The target was a DUF2750 domain-containing protein from *Planctobacterium marinum*, and the binder was a nanobody of 125 residues. Both chains are numbered sequentially from the first residue shown.

Target sequence: MDKNIQDLLNQPAEQRYNYLINQVKQHQQIWILADDVGAVMFNSEQEDCIGIWPDEAMAQLWCTDDWDHCKPMPITIDKWLKDWIPGLEEDEVSILVMPDSNDEGVVVEPWELAERLK

Starting design: QVQLVESGGGVVQTGDSLMLSCTVSGHIFSEYSSGWFRQTPRKQREFVAAITLKDGDTIYGNSVKGRFTVSRDNAKNMVYLRMNSLKPEDTAVYFCAVGRLTIVGGILLYNWLYWGQGTQVTVSS

A model of the two together, with the target as the first chain:
């Protein structure tokens, strides 16, 4: 059954964060945006972030305008915790969770997200 | 003021080698990783090569792997692209870029911040 995706995206950033956590635990994967070069980082106040989404459909909605060259890419929760979290910590890349149409969402440190996913 | 200036382009024959250079403003050079892109009139800009600031790791596009080499000269604030075994399909405007690059999970994470004006490379049959 299709949920109202637009209503979900209109929820406050903290509720979208909680939604993402629940969906990632259930489906055992996180979605990012990638192209033929690699994965795109976002710049927020001179800090690099990587965006994450709970499923392909949500990530695909972001692949418009300046991002129309990107495609959703899944990362298993095991690979995320084992390979991605340590690398993001080392390189001081933050995580932007389910950004809305104004590019706003909860920004968390990689270790904080990892704790929520245990 | 940020400046990236490419040089070394020109007309060459199939099989020739050519080296492109990019002069980068000093403080920008020491803060960012570097890369090369190319573009023909009817195609999207294609990734060619990148070299990370931190470890000097290099990454190449599939169409140039084994033929092109990217490098940095920290004393001169320059980024180089040595192109060997050139083919007509390498004909393009080549752009230097700098930005934030890292490798996580075996994948390049990037944010390209500044771009040069480009230099034309033409490879004749």
């Amino acid at each position: 059954m299709d949920k109202n995706i637009q209503d979900l995206l209109n929820q406050p950033a903290e509720q979208r964060y909680n939604y993402l956590i629940n969906q990632v635990k259930q489906h055992q994967q996180i979605w990012i945006l990638a192209d033929d070069v690699g994965a795109v980082m976002f710049n927020s106040e001179q800090e690099d972030c990587i965006g994450i989404w709970p499923d392909e459909a949500m990530a695909q909605l972001w692949c418009t305008d300046d991002w129309d060259h990107c495609k959703p890419m899944p990362i298993t929760i095991d690979k995320w915790l084992k390979d991605w979290i340590p690398g993001l910590e080392e390189d001081e890349v933050s995580i932007l969770v389910m950004p809305d149409s104004n590019d706003e969402g909860v920004v968390v440190e990689p270790w904080e997200l990892a704790e929520r996913l245990k | 003021q940020v400046q990236l200036v490419e040089s070394g382009g020109g007309v060459v024959q199939t099989g020739d080698s050519l080296m492109l250079s990019c002069t980068v403003s000093g403080h920008i050079f020491s803060e960012y990783s570097s890369g090369w892109f190319r573009q023909t009139p009817r195609k999207q800009r294609e990734f060619v090569a990148a070299i990370t600031l931190k470890d000097g790791d290099t990454i190449y596009g599939n169409s140039v792997k084994g033929r092109f080499t990217v490098s940095r000269d920290n004393a001169k604030n320059m980024v180089y692209l040595r192109m060997n075994s050139l083919k007509p399909e390498d004909t393009a405007v080549y752009f230097c870029a700098v930005g934030r690059l890292t490798i996580v999970g075996g994948i390049l994470l990037y944010n390209w911040l500044y771009w040069g004006q480009g230099t034309q490379v033409t490879v004749s049959s």

Every structure and every effect on binding described here was computed, not measured; the outcomes are best read as reasonable estimates.

The starting nanobody sat mainly on its long CDR3, which ran along a target strand. Binder residues L108 and Y110 made backbone-to-backbone hydrogen bonds with target A39, and Y110 also with target M41. On one side of this pairing, binder V104, I107 and L109 packed against a nonpolar patch that included W84 and L88 of a target helix. Around the edges, binder R100 formed a salt bridge with target D48, binder K54 in CDR2 formed one with target D91, and framework residues F37 and F47 rested on target V37.

The first candidate carried L109A/Y110N, two neighbouring CDR3 substitutions. L109 had packed on target A39, M41, I50 and W84; Y110 had hydrogen-bonded to D35 and covered D35 through V40. What was predicted to happen to binding with L109A/Y110N is that it went down, and by a large margin, so the starting design remained the incumbent. Neither new residue could be placed with confidence, so their contacts cannot be compared. Both substitutions removed bulk from the centre of the interface, a plausible cause, but their separate effects are unknown.

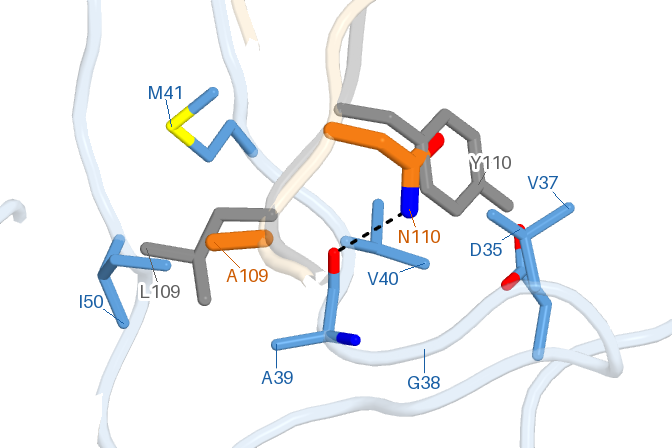
Close-up of L109A/Y110N near target residues D35, V37, A39, M41 and I50, with the old side chains in gray, the new ones in orange and the target in blue. Here and below, any dashes link polar atoms that lie close in one sampled model; a bond that most other predictions lack is treated as absent in the text.

The next candidate combined L108R with N111G, again in CDR3. The L108 contact was the backbone pairing with target A39, while N111 lay only loosely against M41, F42 and N43. L108R/N111G appeared inconsequential for predicted binding, and the incumbent stood. The R108 side chain packed on target V37 and hydrogen-bonded to its backbone, with the A39 pairing intact; G111 touched little. The new contacts at V37 may have been offset by small losses elsewhere, such as the packing of L109 on W84.

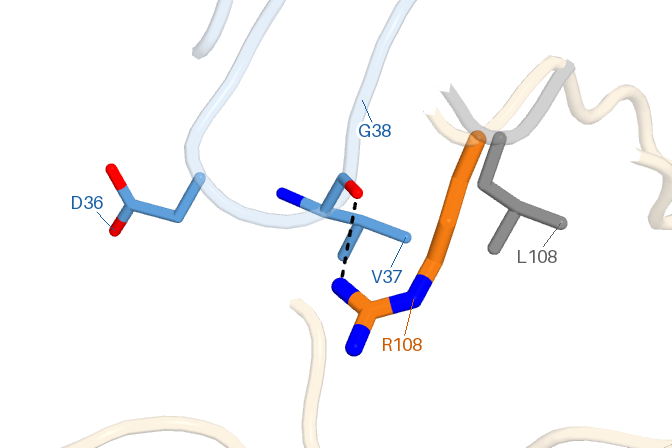
Close-up of L108R beside target residues D36, V37 and G38.

T102I/L108M followed. T102 had hydrogen-bonded to and packed on target D91, and L108 again contributed its backbone pairing with A39. Predicted affinity after T102I/L108M stood about level with that of the running best, which was therefore kept. I102 still packed on D91 but lost the hydrogen bond, while M108 added packing on V37. One polar contact was exchanged for nonpolar ones, which may explain the balance.

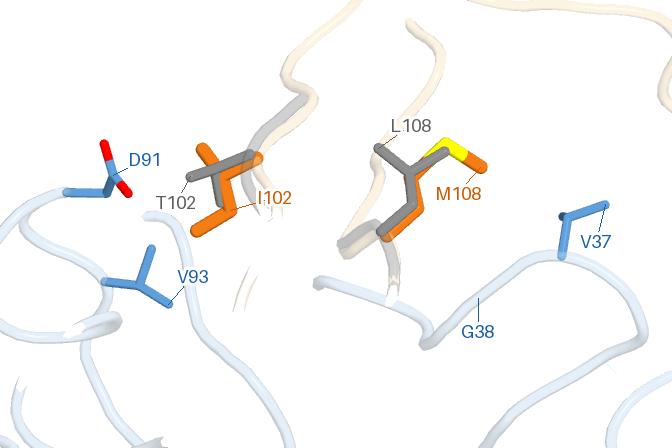
Close-up of T102I and L108M with target residues V37, G38, V93 and D91.

The fourth candidate paired L109V with N111R. L109 was the residue packed on target A39, M41, I50 and W84, and N111 was the loosely placed neighbour of M41, F42 and N43. The short version for L109V/N111R: likely better binding, and the candidate became the incumbent. V109 kept its packing on M41 and W84, while R111 packed on M41, F42 and N43 and formed a salt bridge with D48. Binder R100 also gained a side-chain hydrogen bond to the backbone of D91. The positive charge of R111 beside an acidic residue is a likely contributor, though the pair was not separated here.

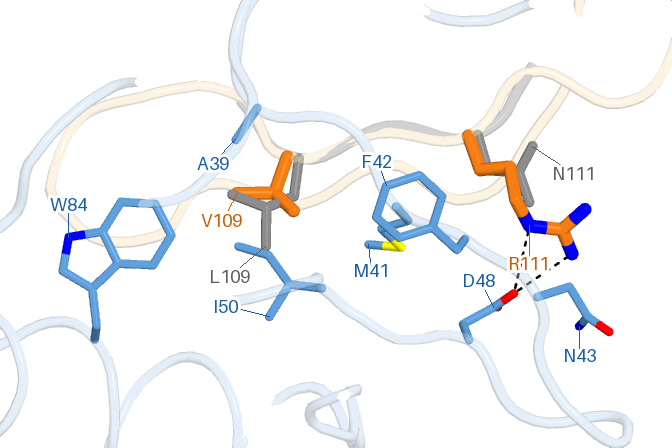
Close-up of L109V and N111R with target residues M41, F42, N43, D48 and W84.

On that background, T102V was joined with L108S. T102 was still bonded to and packed on target D91, and L108 still offered only its backbone pairing with A39. What was predicted to happen to binding with T102V/L108S is that it went up, and both substitutions were carried forward. V102 packed on D91 without a hydrogen bond. The S108 side chain hydrogen-bonded to the backbone of V37, and the A39 pairing remained. A small polar side chain may suit position 108, but this candidate alone could not show which substitution mattered.

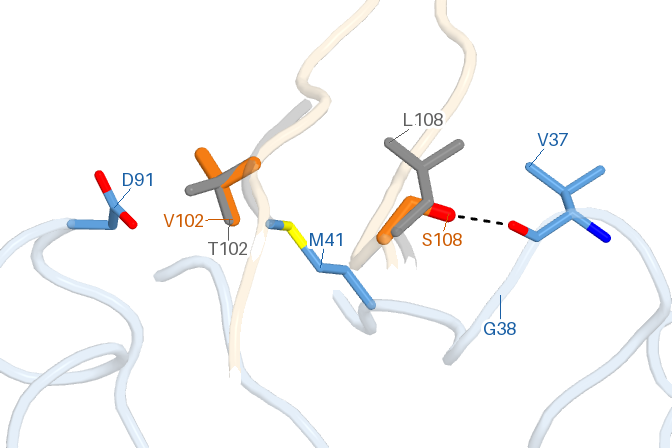
Close-up of T102V and L108S with target residues V37, G38, M41 and D91.

V109L/Y110R came next. In the incumbent, V109 packed on target A39, M41 and W84, and Y110 bonded to D35 while packing along D35 to V40. V109L/Y110R appeared detrimental to predicted binding, and the incumbent was retained. L109 packed on M41, I50 and W84. R110 formed a salt bridge with D35 and hydrogen bonds to the backbone of G38 and A39, yet of the earlier packing only that on A39 remained. The loss of the aromatic ring may have outweighed the added charge pairing.

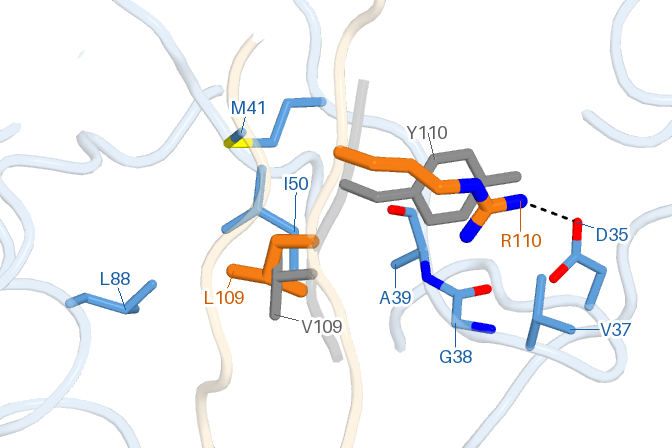
Close-up of V109L and Y110R with target residues D35, V37, G38, A39, M41 and I50.

V102T/R111N returned two positions to their original residues. V102 had packed on target D91; R111 had packed on M41, F42 and N43 and bridged to D48. Predicted affinity after V102T/R111N stood below that of the running best, so neither reversion was kept. T102 regained its hydrogen bond to D91, but N111 reached only M41. Losing the charge pairing with D48 is the likelier cause, though the two reversions were not tested apart.

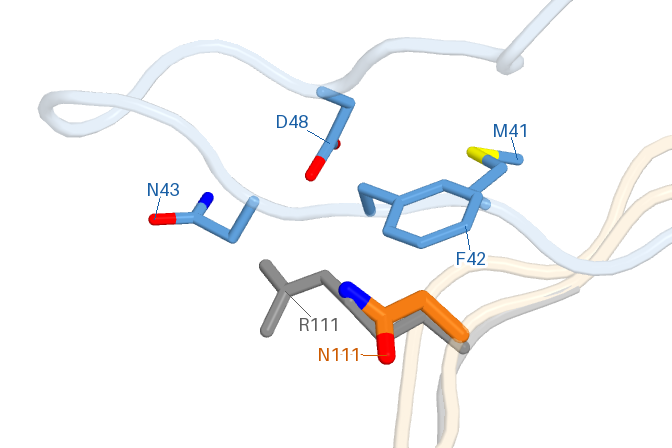
Close-up of R111N with target residues M41, F42, N43 and D48.

Y110H was a single substitution at the centre of the strand pairing, where Y110 had bonded to target D35 and packed on D35, V37, G38, A39 and V40. The short version for Y110H: likely better binding, and it was carried forward. H110 kept the hydrogen bond to D35, the backbone pairing with A39 and M41, and packing on V37, G38 and V40. The backbone of binder F47 also gained a hydrogen bond to D36. Histidine is a smaller aromatic residue that remains polar, which may fit this site, although it made fewer packing contacts than tyrosine.

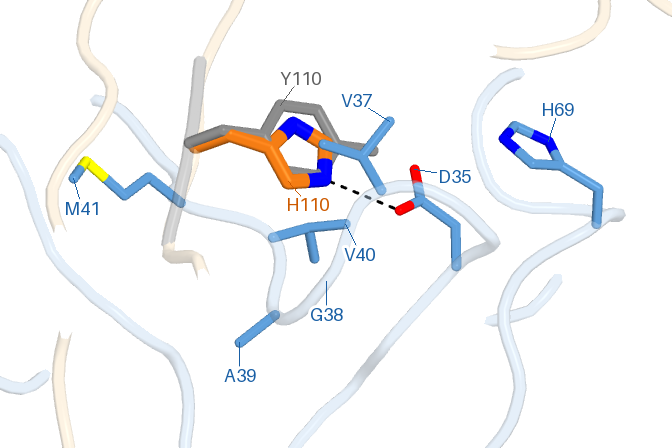
Close-up of Y110H with target residues D35, V37, G38, V40 and M41.

V104L/R111H altered both ends of the CDR3 contact. V104 had packed on target W84, G87 and L88, and R111 had held its salt bridge with D48 alongside M41, F42 and N43. What was predicted to happen to binding with V104L/R111H is that it went down sharply, and the incumbent stayed. L104 touched the same three residues as before, whereas H111 made a hydrogen bond to D48 in place of the salt bridge and lost F42. The weaker charge pairing may have contributed, but these contacts do not account for so large a drop.

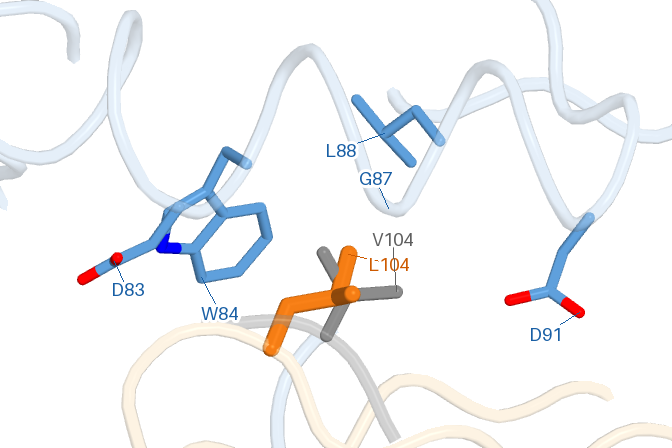
Close-up of V104L with target residues D83, W84, G87 and L88.

G105V/S108M was tried next. G105 had only grazed target K79, D83 and W84, while S108 had bonded to the V37 backbone and paired with A39. G105V/S108M appeared strongly detrimental to predicted binding and was not kept. V105 packed on D83 and W84, and M108 packed on V37, but V104 lost L88, F37 lost V37, and F47 lost its hydrogen bond to D36. The added bulk may have shifted the loop, though which substitution did so is unresolved.

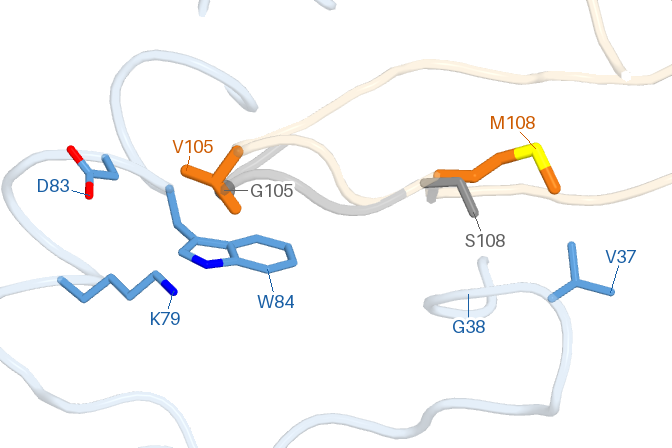
Close-up of G105V and S108M with target residues V37, K79, D83 and W84.

I107S replaced a nonpolar CDR3 residue that had packed on target M73 and W84. Predicted affinity after I107S stood about level with that of the running best, and the incumbent was unchanged. S107 kept W84 but lost M73, while the H110 side chain gained a hydrogen bond to the backbone of G38. That gain may have offset the lost nonpolar contact.

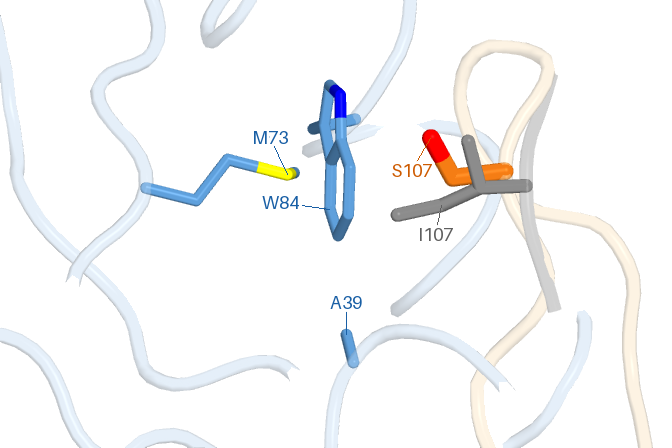
Close-up of I107S with target residues A39, M73 and W84.

V109D placed an acid where V109 had packed on target A39, M41 and W84. The short version for V109D: likely much worse binding, so V109 was retained. D109 could not be positioned confidently, and no new contacts can be described. A negative charge is poorly suited to a nonpolar pocket, which is the probable reason.

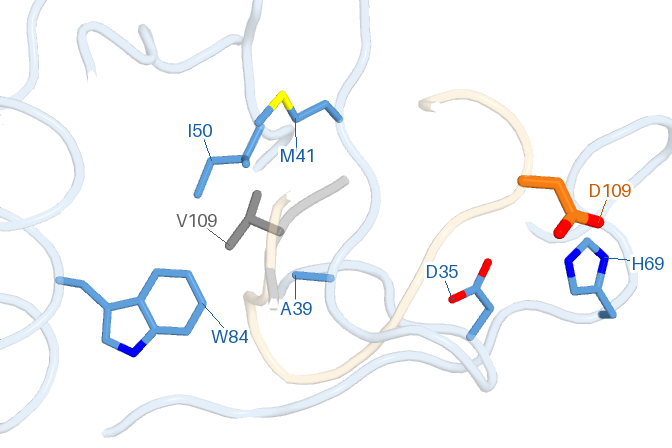
Close-up of V109D, laid onto the earlier pose, with target residues A39, M41, I50 and W84.

V104F/V109Q changed two nonpolar positions together. V104 had packed on target W84, G87 and L88, and V109 on A39, M41 and W84. What was predicted to happen to binding with V104F/V109Q is that it went down by a wide margin, leaving the incumbent in place. F104 added D83 to its contacts, but Q109 retained only W84. A polar side chain at 109 probably gave up useful nonpolar packing; any share due to F104 is unknown.

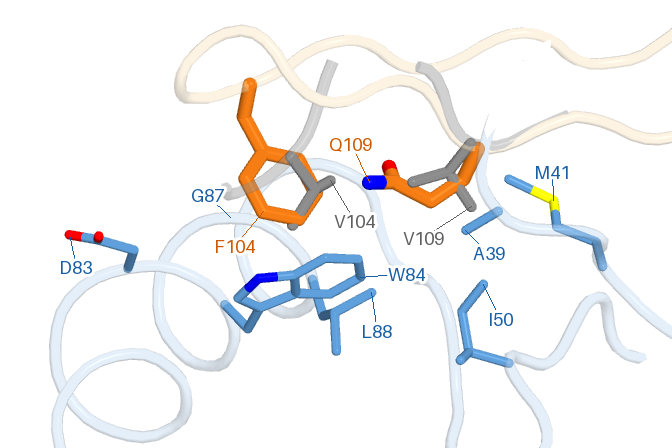
Close-up of V104F and V109Q with target residues A39, M41, D83, W84 and L88.

S108L restored the original leucine at a position where S108 had bonded to the target V37 backbone and paired with A39. S108L appeared detrimental to predicted binding, and serine was kept. L108 packed on V37 and preserved the A39 pairing, but its side chain made no hydrogen bond, and F47 lost its own to D36. As a single substitution, it suggests that the polar contact was worth more than nonpolar packing here.

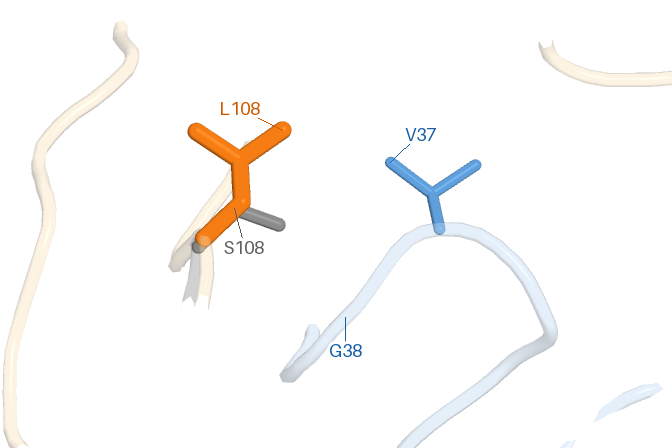
Close-up of S108L with target residues V37 and G38.

V109L likewise restored an original residue, where V109 had packed on target A39, M41 and W84. Predicted affinity after V109L stood about level with that of the running best, which was retained. L109 packed on A39, V40, M41, I50 and V93 but no longer on W84. The two nonpolar side chains seem interchangeable here, one set of contacts replacing another.

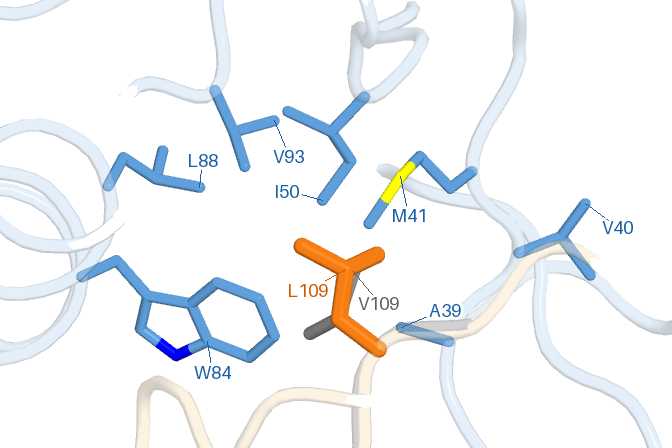
Close-up of V109L with target residues A39, V40, M41, I50, W84 and V93.

The overall best was therefore the candidate completed by Y110H, which carries T102V, L108S, L109V, Y110H and N111R and was predicted to bind far better than the starting design.

Final design: QVQLVESGGGVVQTGDSLMLSCTVSGHIFSEYSSGWFRQTPRKQREFVAAITLKDGDTIYGNSVKGRFTVSRDNAKNMVYLRMNSLKPEDTAVYFCAVGRLVIVGGISVHRWLYWGQGTQVTVSS

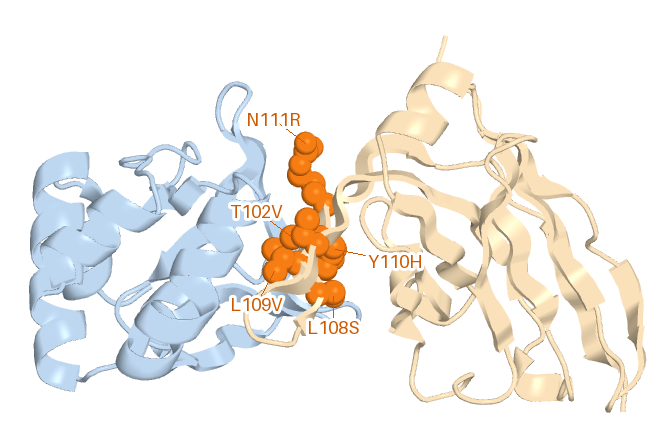
The whole final complex, with the target in pale blue, the binder in pale orange and the side chains that differ from the start as orange spheres.

Taken together, the predictions favor a binder whose CDR3 pairs with the target strand at A39 and M41 and fills the nonpolar patch beside it. Position 109 wants a nonpolar side chain, valine or leucine; aspartate there was strongly disfavored, and alanine and glutamine fared badly in combinations. Position 110 favors histidine over tyrosine, keeping an aromatic ring near D35; arginine fared worse, though alongside V109L. Position 108 favors serine over leucine, consistent with its bond to the V37 backbone.

At position 111, arginine is favored for its salt bridge with D48, with some doubt because each test there included a second substitution. Valine at 102 came through only in company, so its own worth is unsettled. Position 107 tolerated serine. Larger residues at 104 and 105 appeared only in candidates predicted to be far worse, so caution is advisable there, though neither was tested alone. Binder K54 and R100, never varied, also placed positive charge near acidic target residues, a pattern worth preserving. What the predictions most clearly advise against is a negative charge at 109, within the nonpolar patch.